# Editing a nanobody against 4a-hydroxytetrahydrobiopterin dehydratase

The nanobody covered a helix, a neighbouring strand and nearby loops on this Thiotrichaceae enzyme, a surface mixing aromatic and charged side chains. All structures and outcomes were computed, not measured: binding changes reflect how a structure prediction model rated each interface.

Target: MADSSDLTDWRIDNKPPVMTKRYEFESYDKTRLFVNALADLSENTGYFPNLTFSQTQATVTIFTDEPKLGDKEFDFALDTDKIGSQYSKISVSNYD

Starting nanobody: EVQLVESGGGLVQPGGSLRLSCAASGVTTDDSIMGWFRQAPGKGREFVATHRNTADGYRTNYADSVKGRFTISRDNAGNSVYLQMNSLRAEDTAVYYCLFMDLSFIPGGEMGSYWGQGTQVTVSS

This is the structural model for those sequences.
């Protein structure tokens, strides 16, 4: 069971209850790997976020029709981060 | 622009059948997921079924509550998805929403997920 303390760099809003994260990629090949893996996750779990993507970015919006985000939304966000860690670029190196 | 039009909802008795349709326009359909979700009064949106075209064919997924009673299918062009609902029960009463998730990238655009406005299914004696 996950909660907001287990998540990094997600923007969490309460009205409406949503979580949003933007991922950046070095190339379209990486973006496509992320999008396909997210689609696989959605098919396997039955949870489908709102997704927008372009050549080198993807924005995932996790929402609920309930009054607040629950365990399945936070769990989906954690699984999305696992996919992101495989494919998205790490921005900390930009200070080098 | 992407538009999704659902149809086929209505009032039916328990044990009856309905067939829902969702037509997508303004899309390419080579790599995409289409599906059905539902929302009963006072509840959140619930996964029902998905159909994904793939390079090797397609695959389908169903919620446990509908397996054996509902069948998702897609036309040969891939713009329309259907949900055949058999052996309907009162608990199937809901607004049914179509999902289209475009996994194809079109240069110069943004792609992603789109939802229809819903069609009402009422199962009542």
């Amino acid at each position: 069971m996950a909660d907001s303390s287990d998540l990094t760099d997600w923007r969490i809003d309460n009205k409406p209850p949503v979580m949003t994260k933007r991922y950046e990629f070095e190339s379209y090949d990486k973006t496509r790997l992320f999008v396909n893996a997210l689609a696989d996750l959605s098919e396997n779990t039955g949870y489908f976020p709102n997704l927008t993507f372009s050549q080198t970015q993807a924005t995932v919006t996790i929402f609920t029709d309930e009054p607040k985000l629950g365990d399945k939304e936070f769990d989906f966000a954690l699984d999305t981060d696992k996919i992101g860690s495989q494919y998205s670029k790490i921005s900390v190196s930009n200070y080098d | 622009e992407v538009q999704l039009v659902e149809s086929g909802g209505g009032l039916v008795q328990p044990g009856g059948s309905l067939r829902l349709s969702c037509a997508a326009s303004g899309v390419t359909t080579d790599d995409s997921i289409m599906g059905w979700f539902r929302q009963a009064p006072g509840k959140g949106r619930e996964f029902v079924a998905t159909h994904r075209n793939t390079a090797d064919g397609y695959r389908t997924n169903y919620a446990d509550s509908v397996k054996g009673r509902f069948t998702i299918s897609r036309d040969n062009a891939g713009n329309s998805v259907y949900l055949q609902m058999n052996s309907l029960r009162a608990e199937d009463t809901a607004v049914y929403y179509c999902l289209f998730m475009d996994l194809s990238f079109i240069p110069g655009g943004e792609m992603g997920s789109y939802w229809g406005q819903g069609t009402q299914v009422t199962v009542s004696s």

Numbering is sequential along each chain, not by an antibody scheme. Every edit was on the nanobody, and each mutant was built from and compared with the best design so far.

## I33S + S113D

I33S + S113D ranked far lower, and the model could not place it confidently. I33 in CDR1 had rested against target E43 and F48, while S113 in CDR3 had hydrogen-bonded to the backbone of target P49 and L51. Lost hydrophobic contact or a charge beside that backbone could be responsible.

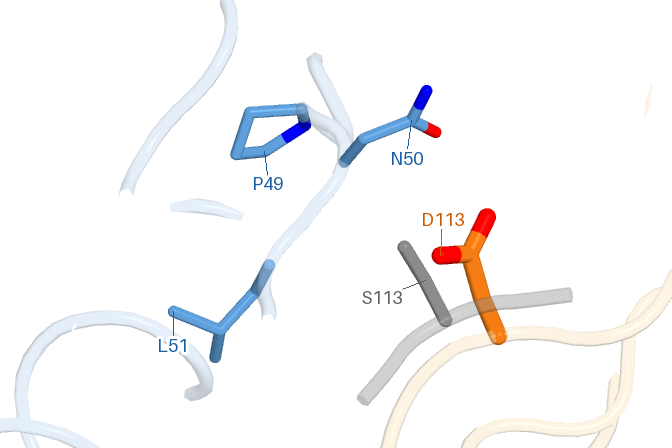
S113D beside target P49, N50 and L51, with the old side chain gray, the new one orange and target residues blue. Here and below, any dashes link polar atoms that lie close in one sampled model; only those that persist from model to model count as bonds in the text.

## F105Y + S113V

With F105Y + S113V, the modelled interface deteriorated. In CDR3, tyrosine kept phenylalanine's contacts with target Y28 and Q55 and added S54. Valine retained the backbone pairing with target L51 but, lacking a hydroxyl, lost serine's other hydrogen bonds, a plausible cause.

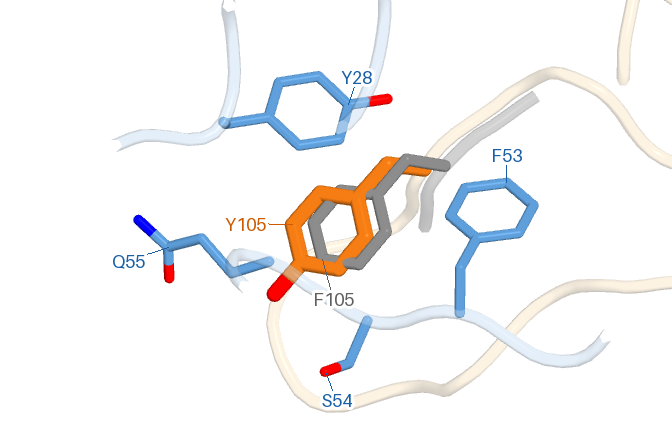
F105Y with target Y28, F53, S54 and Q55.

## L103F + S113L

L103F + S113L was far inferior by the score. The larger ring at CDR3 position 103 reached target V35 and L51 as well as A39. L113 touched target F48 but lost all of serine's hydrogen bonds, which may have outweighed the extra packing.

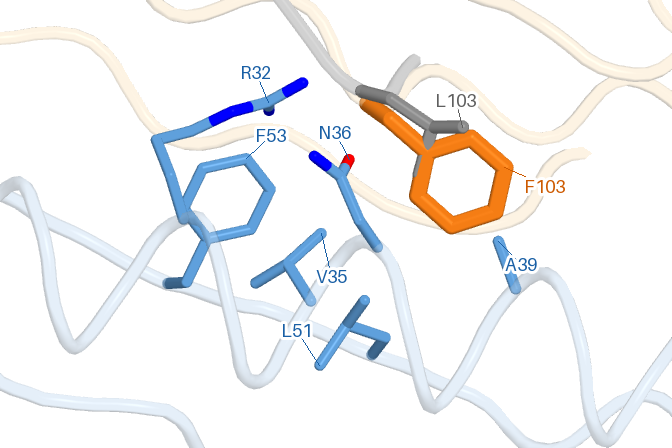
L103F with target R32, V35, A39 and L51.

## D56N + E110I

D56N + E110I improved the modelled interface and was carried forward. Position 56 in CDR2 made no lasting contact either way. In CDR3, E110 had only grazed the target, whereas isoleucine settled against its T52. That packing may have helped, as may removing two negative charges near an acidic target.

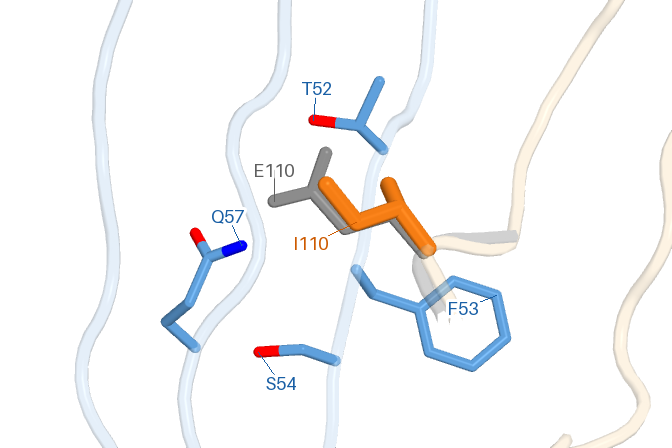
E110I with target T52, F53, S54 and Q57.

## M111G

M111G ranked higher and was kept too. This CDR3 position retained its backbone hydrogen bond with target F53 but lost its side-chain contact there, and nanobody I110 eased away from target T52. Lost contacts do not explain a gain; perhaps glycine let the loop sit more comfortably.

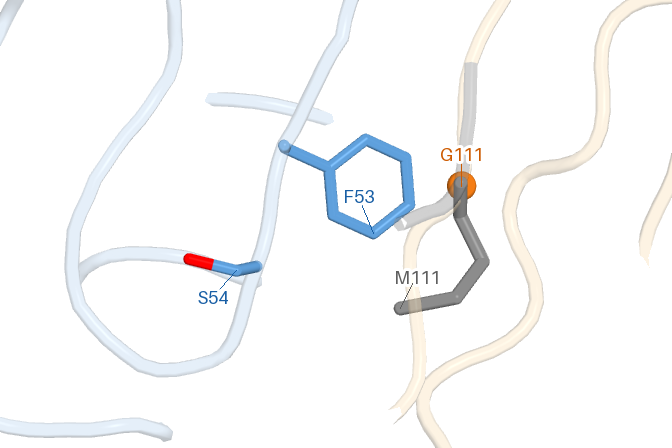
M111G with target F53 and S54.

## S104E + F105L

S104E + F105L was superior by the score and became the best design so far. In CDR3, serine had hardly reached the target, while glutamate lay against its oppositely charged R32. Leucine kept the contacts with target Y28, F53 and Q55, trading T31 and R32 for S54. Nanobody D31 also regained a salt bridge to target R32. Neither edit was tested alone.

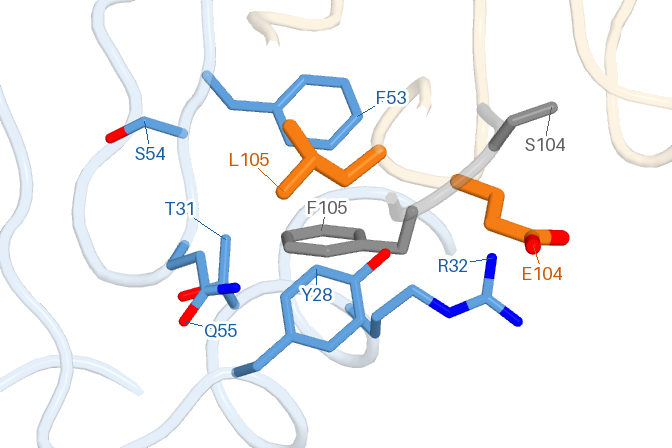
S104E + F105L with target Y28, R32, F53 and Q55.

## I110V + G111E

I110V + G111E was expected to hurt binding. Valine, like isoleucine, only skimmed the target. Glutamate kept the backbone bond to target F53 and leaned on that residue, while nanobody D102 lost contact with it. Together with the methionine result, this suggests that position 111 does better without a side chain.

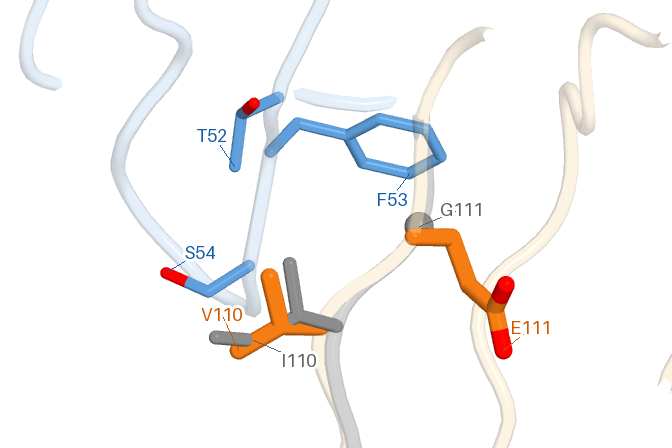
I110V + G111E with target T52, F53 and S54.

## S113H

The modelled interface deteriorated sharply with S113H. Histidine kept hydrogen bonds to target P49 and L51 and added packing against both and N50. The contacts alone do not explain the drop, but a ring may crowd a spot where serine fits closely against the backbone.

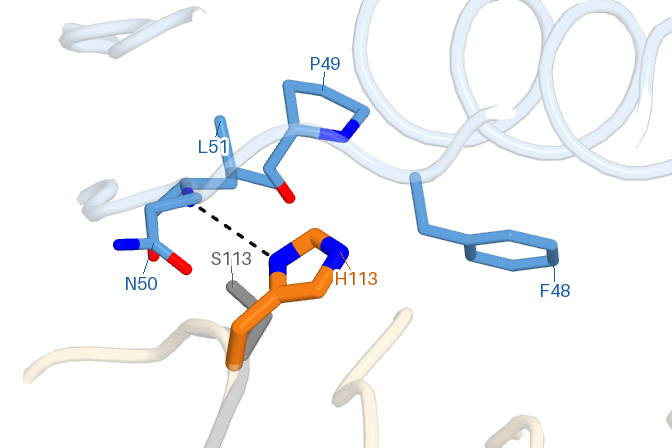
S113H with target F48, P49, N50 and L51.

## L103D + L105D

L103D + L105D ranked far lower, with no reliable binding arrangement predicted. The leucines had made backbone hydrogen bonds to target R32 and Y28, and L105 had nestled against Y28 and F53. Two carboxylates were probably costly to bury on this partly hydrophobic surface.

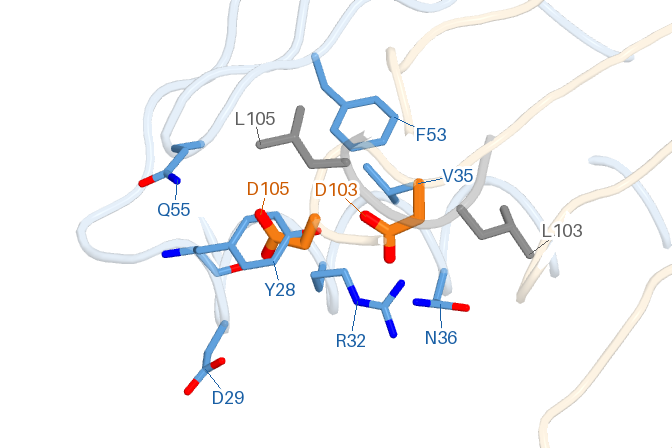
L103D + L105D laid onto the earlier design's pose, with target Y28, D29, R32 and F53.

## R52Q

R52Q left the ranking about level and was not adopted. In CDR2, arginine had formed salt bridges with target D40 and E43 and a hydrogen bond to N36. Glutamine made only a hydrogen bond to E43. Nanobody R59, which bridged the same acids, may have sufficed.

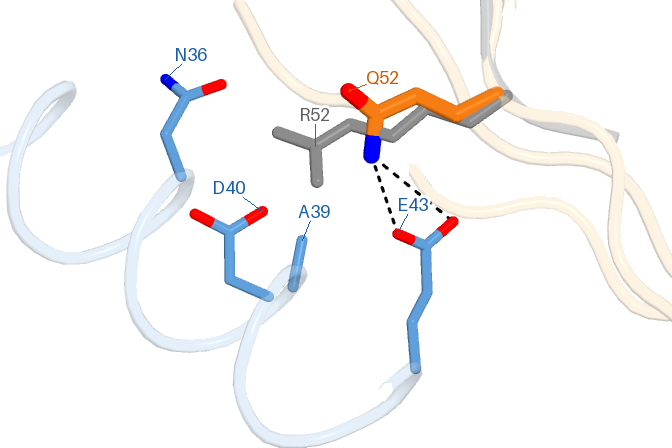
R52Q with target N36, D40 and E43.

## L105R

L105R was inferior by the score. Arginine preserved the backbone bond to target Y28 but lost leucine's packing against Y28, F53, S54 and Q55. A long, charged side chain seems poorly suited to this aromatic patch.

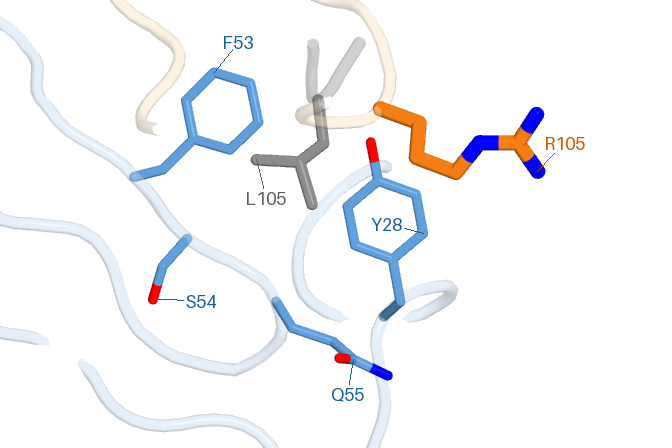
L105R with target Y28, F53, S54 and Q55.

## E104W + L105F

E104W + L105F ranked lower. Tryptophan still touched target R32 but offered no complementary charge. Phenylalanine kept most of leucine's contacts, though not target F53. Either loss could have mattered.

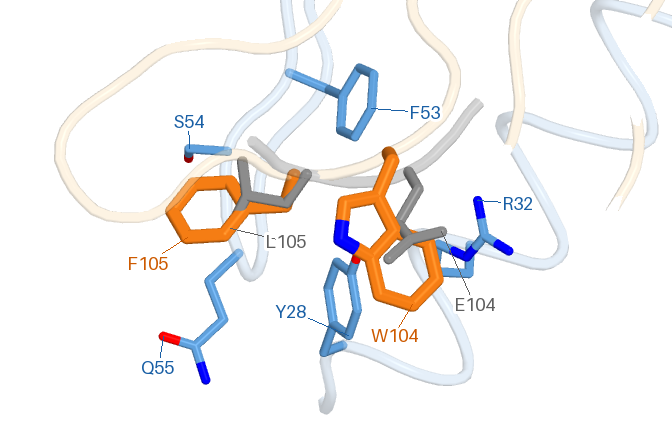
E104W + L105F with target Y28, R32, F53 and Q55.

## R52Y + R59G

R52Y + R59G was expected to hurt binding. Tyrosine merely rested on target E43 and glycine made no stable contact, so all the CDR2 salt bridges to D40 and E43 vanished. New hydrogen bonds from nanobody T50 and N56 apparently could not compensate.

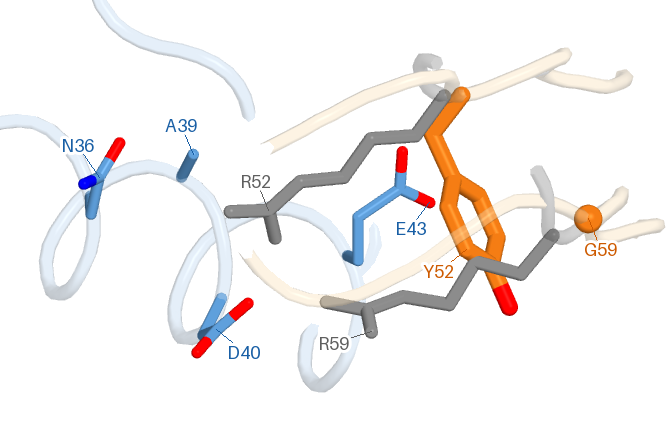
R52Y + R59G with target N36, D40 and E43.

## R52K

The modelled interface was essentially unchanged by R52K, so arginine stayed. Lysine lost the hydrogen bond to target N36 but kept both salt bridges, as its positive charge would suggest.

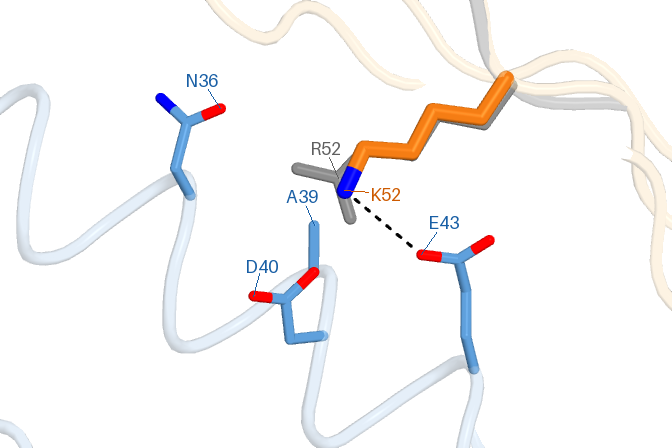
R52K with target N36, D40 and E43.

## I33V

I33V ranked about the same and was set aside. The shorter CDR1 side chain no longer reached target A39 or E43 but still met F48, which may be the contact that counts.

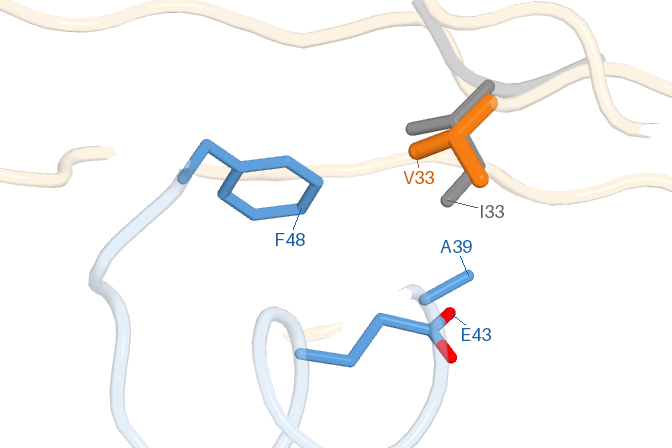
I33V with target A39, E43 and F48.

## E104V + L105P

With E104V + L105P, the modelled interface deteriorated. Valine touched target R32 without glutamate's charge. Proline, which has no backbone NH, lost the hydrogen bond to target Y28 and contacted only F53, probably loosening this end of CDR3.

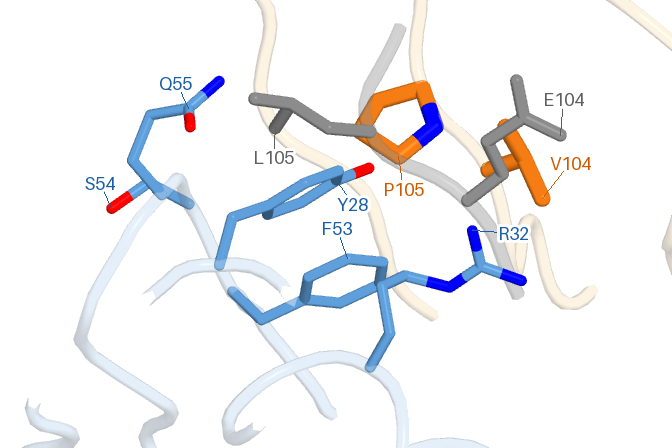
E104V + L105P with target Y28, R32, F53 and Q55.

## What this target wants from a binder

The best design overall carried D56N + S104E + F105L + E110I + M111G. It ranked far higher than the start, with a confidently predicted interface.

Final nanobody: EVQLVESGGGLVQPGGSLRLSCAASGVTTDDSIMGWFRQAPGKGREFVATHRNTANGYRTNYADSVKGRFTISRDNAGNSVYLQMNSLRAEDTAVYYCLFMDLELIPGGIGGSYWGQGTQVTVSS

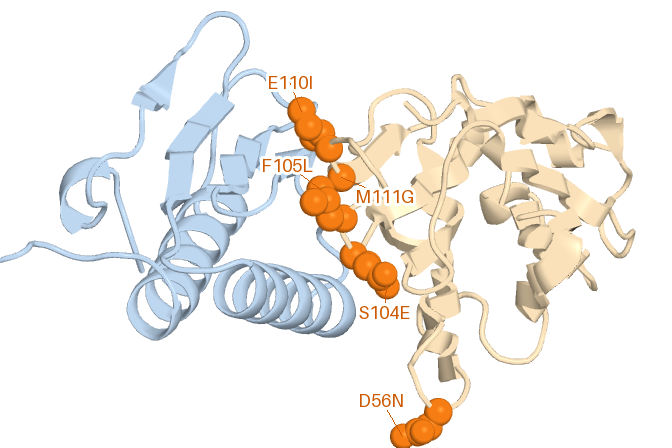
The final complex, target pale blue and nanobody pale orange, with side chains that differ from the start as orange spheres.

The predictions favor a CDR3 that pairs with the target's strand at L51 and F53, using glycine at nanobody position 111 and a small serine at 113. Every mutant that replaced S113 ranked lower, although only histidine was tested alone.

They also favor hydrophobic cover for the target's aromatics. Nanobody L105 lay against target Y28 and F53, while nanobody I33, F37, L99 and M101 surrounded target F48, with valine tolerated at 33.

Charge appears best placed at the helix: acidic nanobody residues at 31 and 104 near target R32, and at least one basic residue from positions 52 and 59 facing target D40 and E43. The changes to avoid, by these predictions, are bulk at 113, charge or proline at 105, and losing both CDR2 arginines together.